Biochemist: The target is the urease accessory protein UreE from Alphaproteobacteria: MLKIDHIIGSVSDAALHDRIHDLEHAHAVDFLLLPRQDLSRRRFRSSSEKGCDIAISLARDEQLFDGAVLMLDQHNALVVKVEAEDWLRLTPRDQSSALQVGFHAGNLHWRVRFDGDDLLVAVERELQSYTDRIDTLIKDGSVKAQFERGAVNG

The starting design is a 63-residue minibinder: MLRLIAQAMYVVYRESGRFGEELTPEELEEILEVFRESGDDFEEFLRRVRELLEEIRRRRRRR

In silico complex, binder last:
């Protein structure tokens, strides 16, 4: 079990970039794949993509992020990779449209986030299964729907 | 402002289970009137929407 009590840095750091790049070419970079909601966790146990048992115990002033380097030596690195999530952004134009979008999303138990006046729906099934439920609202311009592909890590 | 109404409707219908009946135009307007009267007070709007939806369900059962 690998115990992690601090973040070494980012894959984007100039001091780390070349080392991580070289290890990646040697297939020596392992990943801890986390959903975005887990980035705020500071104490937990998980398994890396290569099957290493990882125990995270970070100080309260640290937070996980995409590209966080958790372990780095001459032969191996462990890097946080955030799961790609696809989102459907819904922007209602008026109160009636906002009411109806909220009703549909709640009634259908969609997983959502609110971003200003926008509703972000996690696309966990075929996209059309979501847009079909609000098709009338999209077609008459009451709601703007934008598909947002999540970040691809790798 | 639009977030408040969307968020309240989401919360209420997520609580009441799946496949709730769609609102009639008249019922939709009743909810919008409650929103106008509540202003930016999310908790008051949520409380009043819950009460109104219970009344709507009683009306539908009685017909």
């Amino acid at each position: 079990m690998l115990k992690i009590d601090h973040i070494i840095g980012s894959v984007s750091d100039a001091a780390l970039h070349d080392r991580i790049h070289d290890l990646e070419h040697a297939h020596a970079v392992d990943f801890l794949l986390l959903p975005r909601q887990d980035l705020s966790r500071r104490r937990f146990r998980s398994s890396s993509e290569k099957g290493c048992d990882i125990a995270i115990s970070l100080a309260r002033d640290e937070q996980l992020f995409d590209g966080a380097v958790l372990m780095l030596d001459q032969h191996n690195a462990l890097v946080v990779k955030v799961e790609a999530e696809d989102w459907l952004r819904l922007t209602p134009r008026d109160q009636s449209s906002a009411l109806q979008v909220g009703f549909h999303a709640g009634n259908l138990h969609w997983r959502v986030r609110f971003d200003g006046d926008d509703l972000l729906v996690a696309v966990e099934r075929e996209l059309q299964s979501y847009t079909d439920r609000i098709d009338t609202l999209i077609k008459d311009g009451s709601v703007k729907a934008q598909f947002e592909r999540g970040a691809v890590n790798g | 402002m639009l977030r408040l109404i969307a968020q309240a409707m989401y919360v209420v219908y997520r609580e009441s289970g799946r496949f709730g009946e769609e609102l009639t135009p008249e019922e939709l307007e009743e909810i919008l009137e409650v929103f106008r009267e509540s202003g930016d007070d999310f908790e008051e709007f949520l409380r009043r929407v819950r009460e109104l939806l219970e009344e709507i369900r009683r009306r539908r059962r009685r017909r």

Where do they meet?

Structural biologist: The binder's first helix lies along the target helix bearing Leu99 and Phe103 and reaches Phe114 on a strand, with the following loop and second helix adding contacts. Residues numbered above 63 are always the target's; the others we discuss are the binder's. All structures and binding outcomes here are computational estimates, not measurements.

Biochemist: What does p.Met9His/p.Tyr13His/p.Leu28Trp do?

Structural biologist: Met9 touches Leu99, Gly102 and Phe103; Tyr13 meets Phe103, Gly106 and Asn107; Leu28 covers Ser96, Leu99 and Gln100. The mutant scores far below the starting design and has no reliable pose. Polar histidines may suit this greasy surface poorly, or tryptophan may crowd it.

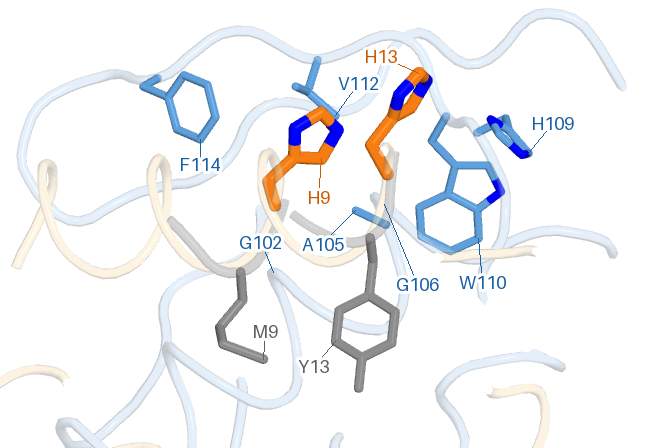
Mutations p.Met9His/p.Tyr13His near Gly102 and Gly106, with old side chains gray, new ones orange and target residues blue. Dashes in these pictures mark polar contacts in a single prediction; some don't hold up in repeat predictions, and the text doesn't count them.

Biochemist: And p.Leu2Arg/p.Leu28Ile?

Structural biologist: Leu2 rests against Pro92, Asp94, Gln95, Ala98 and Asp117, and Leu28 sits as before. This pair is predicted to bind more tightly and becomes the incumbent, the design that further mutations build on. Arg2 forms a salt bridge with Asp117 and hydrogen bonds to the Pro92 and Arg93 backbones. Ile28 keeps Leu99 and Gln100, while Arg14 loses a hydrogen bond to His109. A positive charge plausibly suits this acidic corner, though neither mutation is isolated.

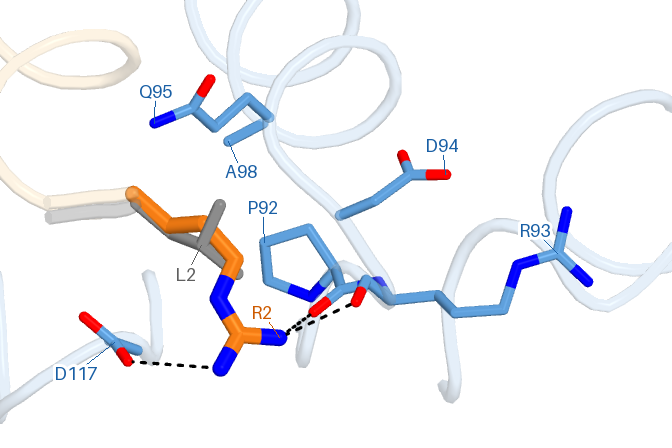
Mutation p.Leu2Arg beside Pro92, Arg93 and Asp117.

Biochemist: How about p.Gln7Glu/p.Arg18Glu/p.Gly20Leu?

Structural biologist: Gln7 lies on Phe114, while loop residues Arg18 and Gly20 graze Asn107. The modelled interaction gets weaker. Glu7 and Glu18 keep similar contacts and Leu20 makes a backbone hydrogen bond to Asn107, but Arg14 leaves Gly106. These small changes offer no clear explanation.

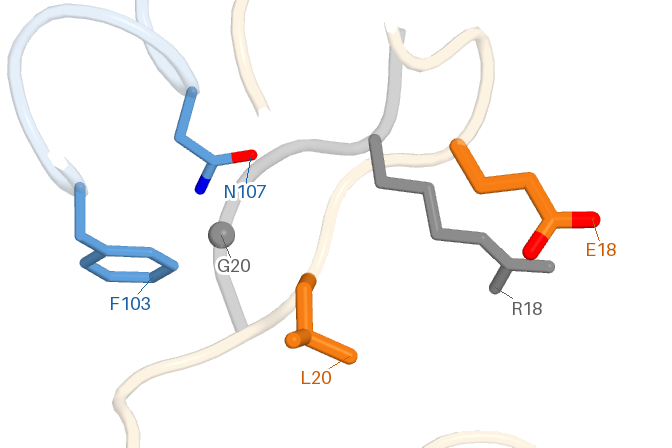
Mutations p.Arg18Glu/p.Gly20Leu near Phe103 and Asn107, with the old binder laid onto the new pose.

Biochemist: What happens with p.Arg2Ser/p.Leu32Lys?

Structural biologist: Arg2 pairs with Asp117, and Leu32, in the second helix, contacts Gln95, Ser96 and Leu99. The mutant comes out far behind in the prediction, with no dependable placement. Serine cannot supply the salt bridge, and lysine puts charge beside Leu99; either could hurt.

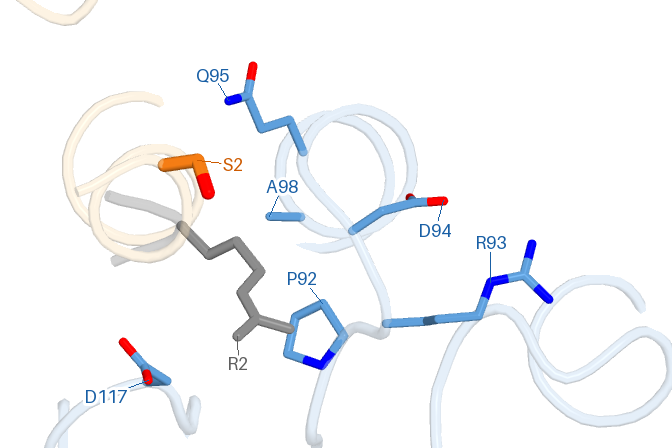
Mutation p.Arg2Ser with Pro92, Asp94 and Asp117.

Biochemist: And p.Arg14Tyr/p.Glu22Gln?

Structural biologist: Arg14, in the first helix, touches Gly106 and His109 and hydrogen-bonds to the latter's backbone; Glu22 skims Phe103 and His104. Predicted binding is much weaker. Tyr14 finds no stable partner, Gln22 stays peripheral, and the binder shifts, losing Arg2's bonds to the target backbone. Arg14 may help hold the helix in register.

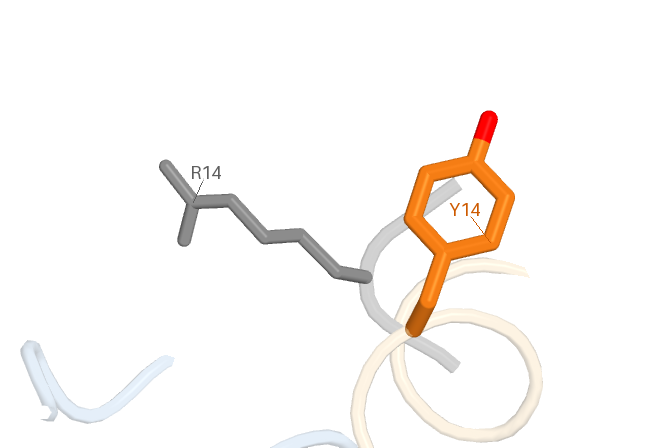
Mutation p.Arg14Tyr, with the old binder superimposed on the new pose.

Biochemist: What about p.Ile5Leu/p.Phe19His?

Structural biologist: Ile5, in the first helix, sits against Ala98 and Leu99; Phe19 brushes Asn107. The prediction is essentially unchanged, so the incumbent stays. Leu5 touches Gln95 and Leu99, and His19 remains marginal. Similar aliphatic side chains appear interchangeable at position 5.

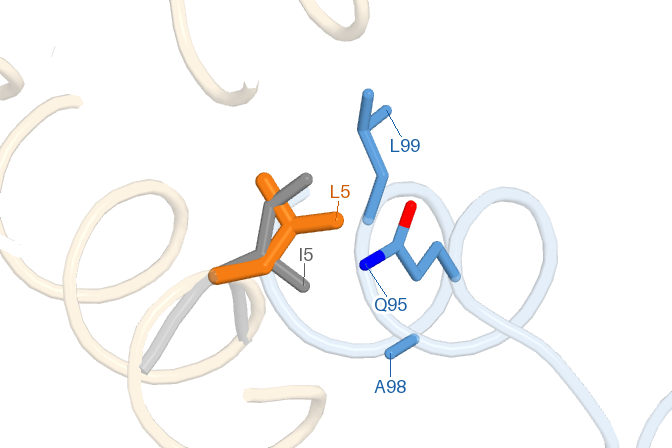
Mutation p.Ile5Leu among Gln95, Ala98 and Leu99.

Biochemist: How does p.Phe19Glu/p.Gly20Val/p.Glu22Pro fare?

Structural biologist: These loop residues make only glancing contacts, Phe19 and Gly20 with Asn107, Glu22 with Phe103 and His104. The modelled interaction gets stronger, and all three mutations are kept. Glu19 reaches Leu108 and forms a salt bridge with Arg133. Val20 meets Phe103 and makes a backbone hydrogen bond to Asn107. Pro22 only grazes Phe103, but Leu23 now settles against it. Charge pairing, nonpolar contact and a stiffer loop could all contribute.

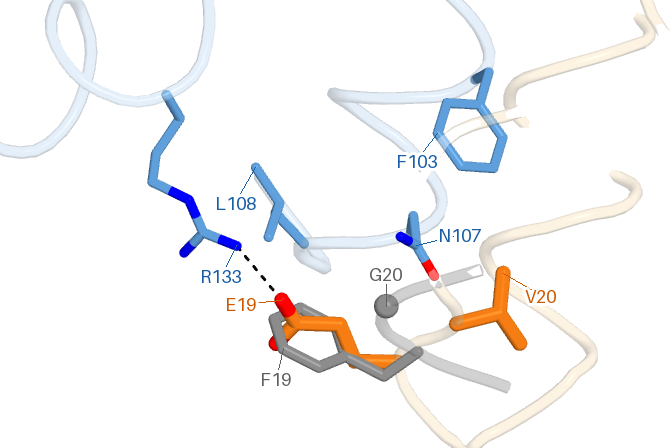
Mutations p.Phe19Glu/p.Gly20Val with Phe103, Asn107, Leu108 and Arg133.

Biochemist: And p.Met1Gln/p.Gln7Val?

Structural biologist: Met1 hardly reaches Gln95, and Gln7 lies on Phe114. The mutant scores about level with the incumbent and is not kept. Both replacements retain those contacts; Tyr10 gains Phe114, while Arg3 loses a backbone hydrogen bond to Asp117. Glutamine seems dispensable at position 7.

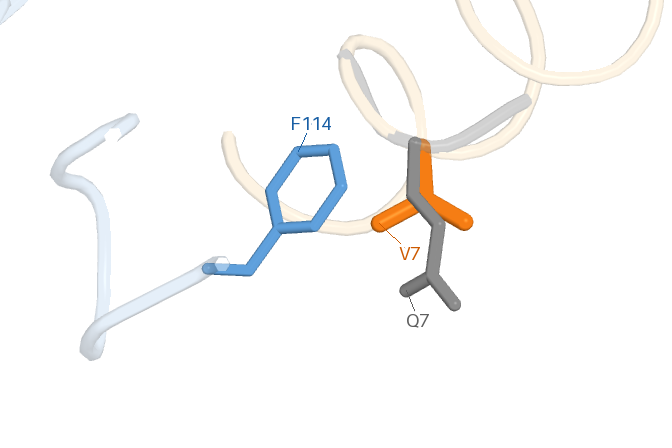
Mutation p.Gln7Val beside Phe114.

Biochemist: What of p.Gln7Lys/p.Pro22Glu?

Structural biologist: Gln7 contacts Phe114, and Pro22 skims Phe103. This mutant is predicted to bind much more weakly. Lys7 keeps Phe114, Glu22 meets His104, and Arg3 again loses its Asp117 bond. That loss was tolerated before, so the contacts explain little; removing proline may loosen the remodelled loop.

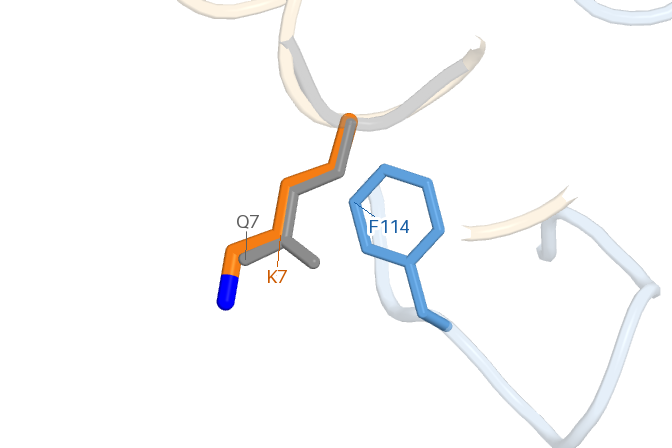
Mutation p.Gln7Lys next to Phe114.

Biochemist: And p.Val20Phe/p.Leu32Ala?

Structural biologist: Val20 engages Phe103 and Asn107; Leu32 covers Gln95, Ser96 and Leu99. The pair scores far below the incumbent. Phe20 preserves valine's contacts, but Glu19 leaves Leu108 and Ala32 scarcely reaches Leu99. Alanine is probably too short, although the disturbed loop may matter too.

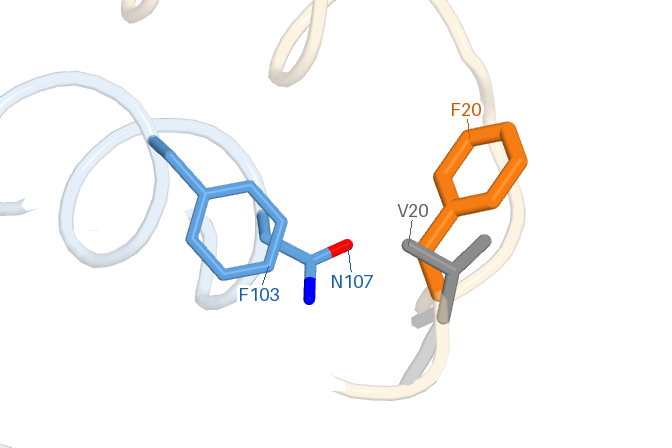
Mutation p.Val20Phe near Phe103 and Asn107.

Biochemist: What does p.Ile5Trp/p.Val20Gln give?

Structural biologist: Ile5 leans on Ala98 and Leu99, Val20 on Phe103. The modelled interaction gets much weaker. Trp5 touches only Gln95, and Gln20 keeps the Asn107 bond but loses Phe103. Ile28 also leaves Leu99, and Leu32 and Phe35 leave Gln95, suggesting that the bulky ring pushes the second helix away.

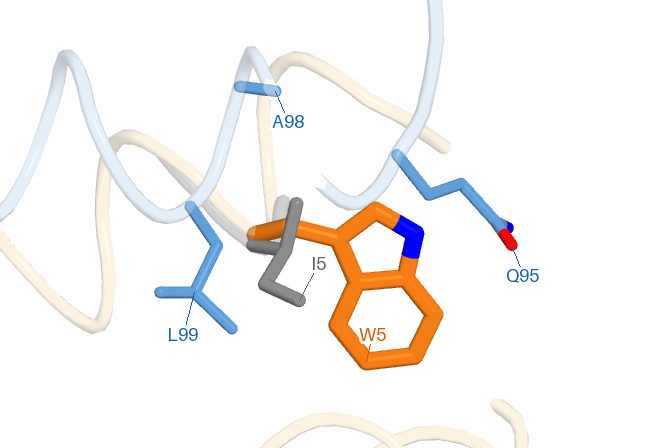
Mutation p.Ile5Trp with Gln95, Ala98 and Leu99.

Biochemist: How about p.Arg2His/p.Ala6Ile/p.Glu19Leu?

Structural biologist: Arg2 and Glu19 pair with Asp117 and Arg133 respectively, and Ala6 touches Ala98. The mutant comes out behind in the prediction. His2 still hydrogen-bonds to Pro92, Leu19 meets Asn107, and Ile6 adds Pro92, Phe114 and Leu119. Both salt bridges disappear, which may outweigh the extra packing.

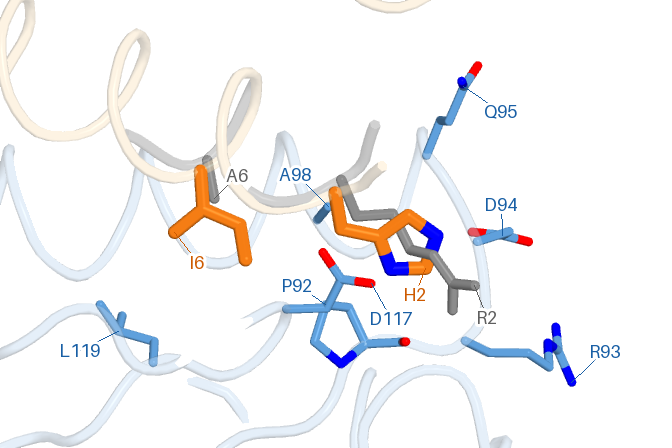
Mutations p.Arg2His/p.Ala6Ile around Pro92, Ala98, Asp117 and Leu119.

Biochemist: And p.Gln7Met/p.Met9Val/p.Ile28Pro?

Structural biologist: Gln7 meets Phe114, Met9 spans Leu99, Gly102 and Phe103, and Ile28 touches Leu99 and Gln100. Predicted binding weakens sharply. Met7 retains Phe114, but Val9 loses Leu99 and Pro28 loses Gln100. Valine probably lacks the reach, and proline may distort the second helix.

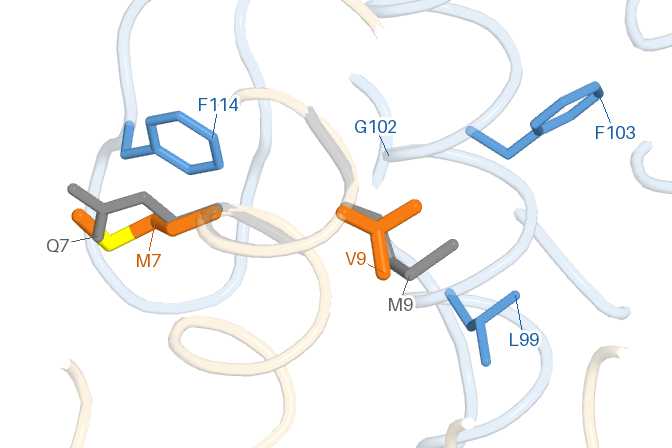
Mutations p.Gln7Met/p.Met9Val with Leu99, Gly102, Phe103 and Phe114.

Biochemist: What happens with p.Ile5Asp/p.Ile28Phe?

Structural biologist: Both isoleucines contact Leu99. The mutant scores far below the incumbent and cannot be placed with confidence. Burying aspartate against a hydrophobic residue is likely costly, and phenylalanine may be too large.

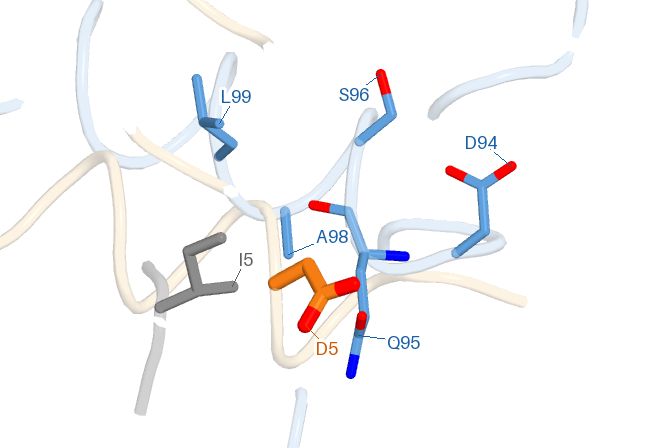
Mutation p.Ile5Asp near Ala98 and Leu99, with the mutant laid onto the earlier design's pose.

Biochemist: And p.Leu23Pro/p.Phe45Ala?

Structural biologist: Leu23 rests on Phe103, while Phe45, in the third helix, has no consistent target contact. The mutant is predicted to bind more tightly and becomes the incumbent. Pro23 keeps Phe103, Pro22 now joins it, and Ala45 stays off the interface. Ile5 trades Ala98 for Gln95, Phe35 leaves Gln95, and Arg2 loses its packing against Arg93. Adjacent prolines might shape the loop around Phe103, but an indirect effect of Ala45 is also possible.

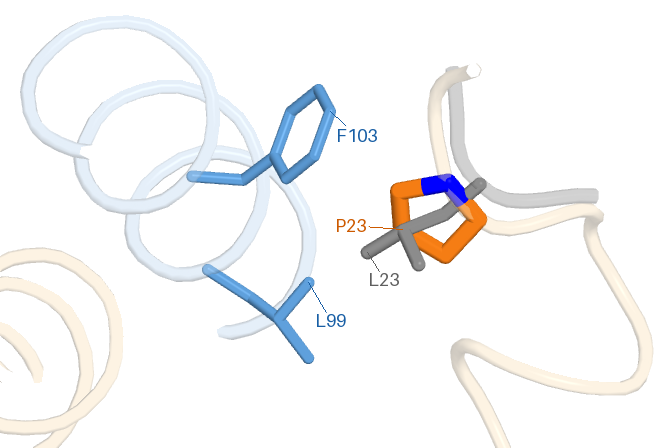
Mutation p.Leu23Pro beside Leu99 and Phe103.

Biochemist: What about p.Arg3Trp/p.Leu32Glu?

Structural biologist: Arg3 lies across Phe114 and Gly116, Leu32 across Gln95, Ser96 and Leu99. The modelled interaction gets weaker. Trp3 makes only faint contacts, and Glu32 hydrogen-bonds to the Ser96 backbone but gives up Gln95 and Leu99. The new bond apparently cannot replace the lost packing.

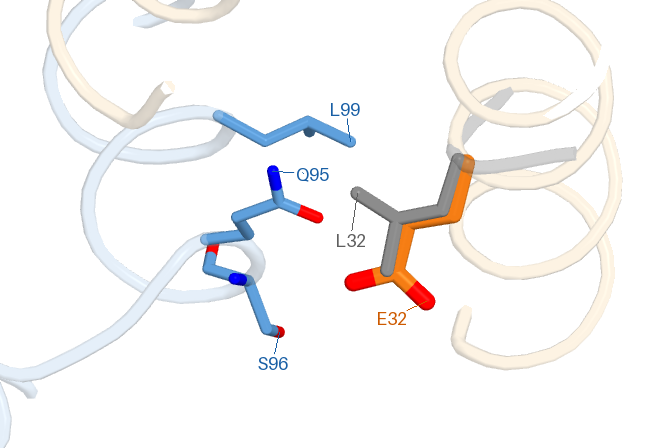
Mutation p.Leu32Glu among Gln95, Ser96 and Leu99.

Biochemist: How does p.Tyr10Leu/p.Arg18Gln fare?

Structural biologist: Tyr10 touches Ala105, Gly106 and Val112 and hydrogen-bonds to the Trp110 backbone; Arg18 brushes Asn107. The prediction is about even, and the incumbent stays. Leu10 contacts Ala105, Val112 and Phe114, with a backbone bond to Gly102, while Gln18 remains marginal. Arg14 switches from His109 to the Trp110 backbone, perhaps compensating for the missing hydroxyl.

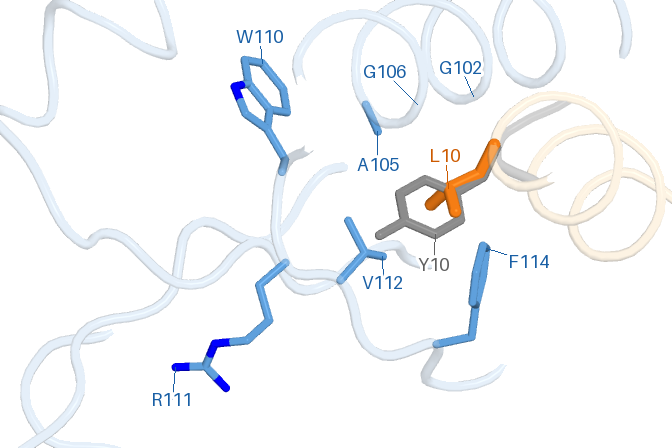
Mutation p.Tyr10Leu with Ala105, Trp110, Val112 and Phe114.

Biochemist: And p.Arg2Gln/p.Ile5Glu/p.Gln7Glu?

Structural biologist: Arg2 pairs with Asp117, Ile5 touches Gln95 and Leu99, and Gln7 meets Phe114. The mutant falls far behind in the prediction, with no trustworthy pose. It removes a positive charge near target aspartates and puts acids against nonpolar residues, both plausibly unfavorable.

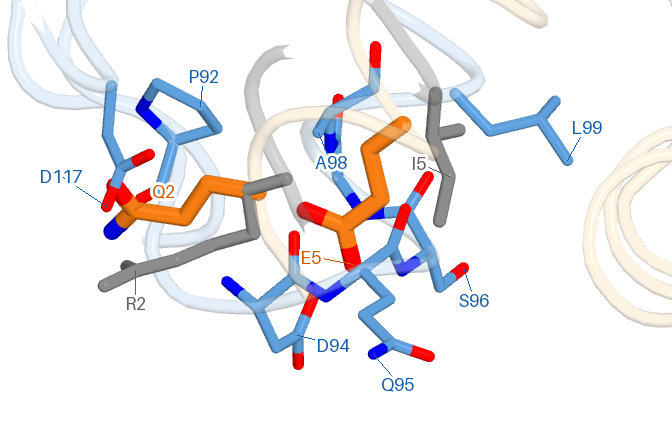
Mutations p.Arg2Gln/p.Ile5Glu near Asp94, Leu99 and Asp117, with the mutant laid onto the earlier design's pose.

Biochemist: Which design comes out best overall?

Structural biologist: The one carrying p.Leu2Arg/p.Phe19Glu/p.Gly20Val/p.Glu22Pro/p.Leu23Pro/p.Leu28Ile/p.Phe45Ala. It scores far above the start, with a confidently predicted interface. Its sequence is: MRRLIAQAMYVVYRESGREVEPPTPEEIEEILEVFRESGDDFEEALRRVRELLEEIRRRRRRR

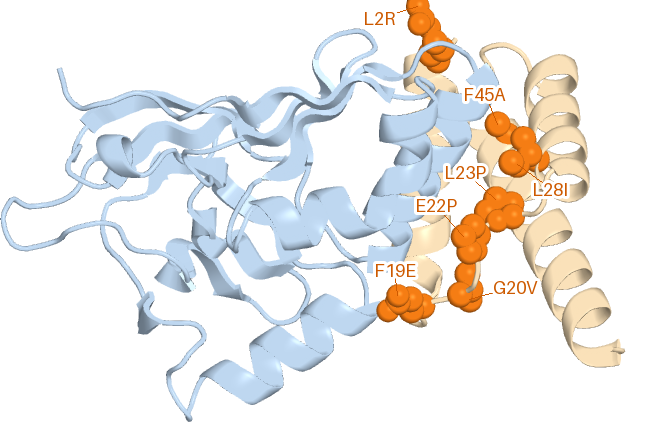
The whole final complex, with the target pale blue, the binder pale orange and side chains that differ from the start as orange spheres.

Biochemist: So what does this target want from a binder?

Structural biologist: The predictions favor a hydrophobic center flanked by complementary charges, although every mutant combines changes, so individual roles are inferred. Ile5, Met9, Ile28, Ile31 and Leu32 surround the target's Leu99, while Met9, Tyr13, Val20, Pro22 and Pro23 cover its Phe103. At the edges, Arg2 pairs with Asp117, Glu19 pairs with Arg133, and Arg14 donates a hydrogen bond to the target backbone. Leucine appears acceptable at binder positions 5 and 10, as does valine at 7.

The predictions disfavor charge at 5 or 32, large rings at 5 or 28, shorter side chains at 9 or 32, proline at helical position 28, and giving up the salt bridges.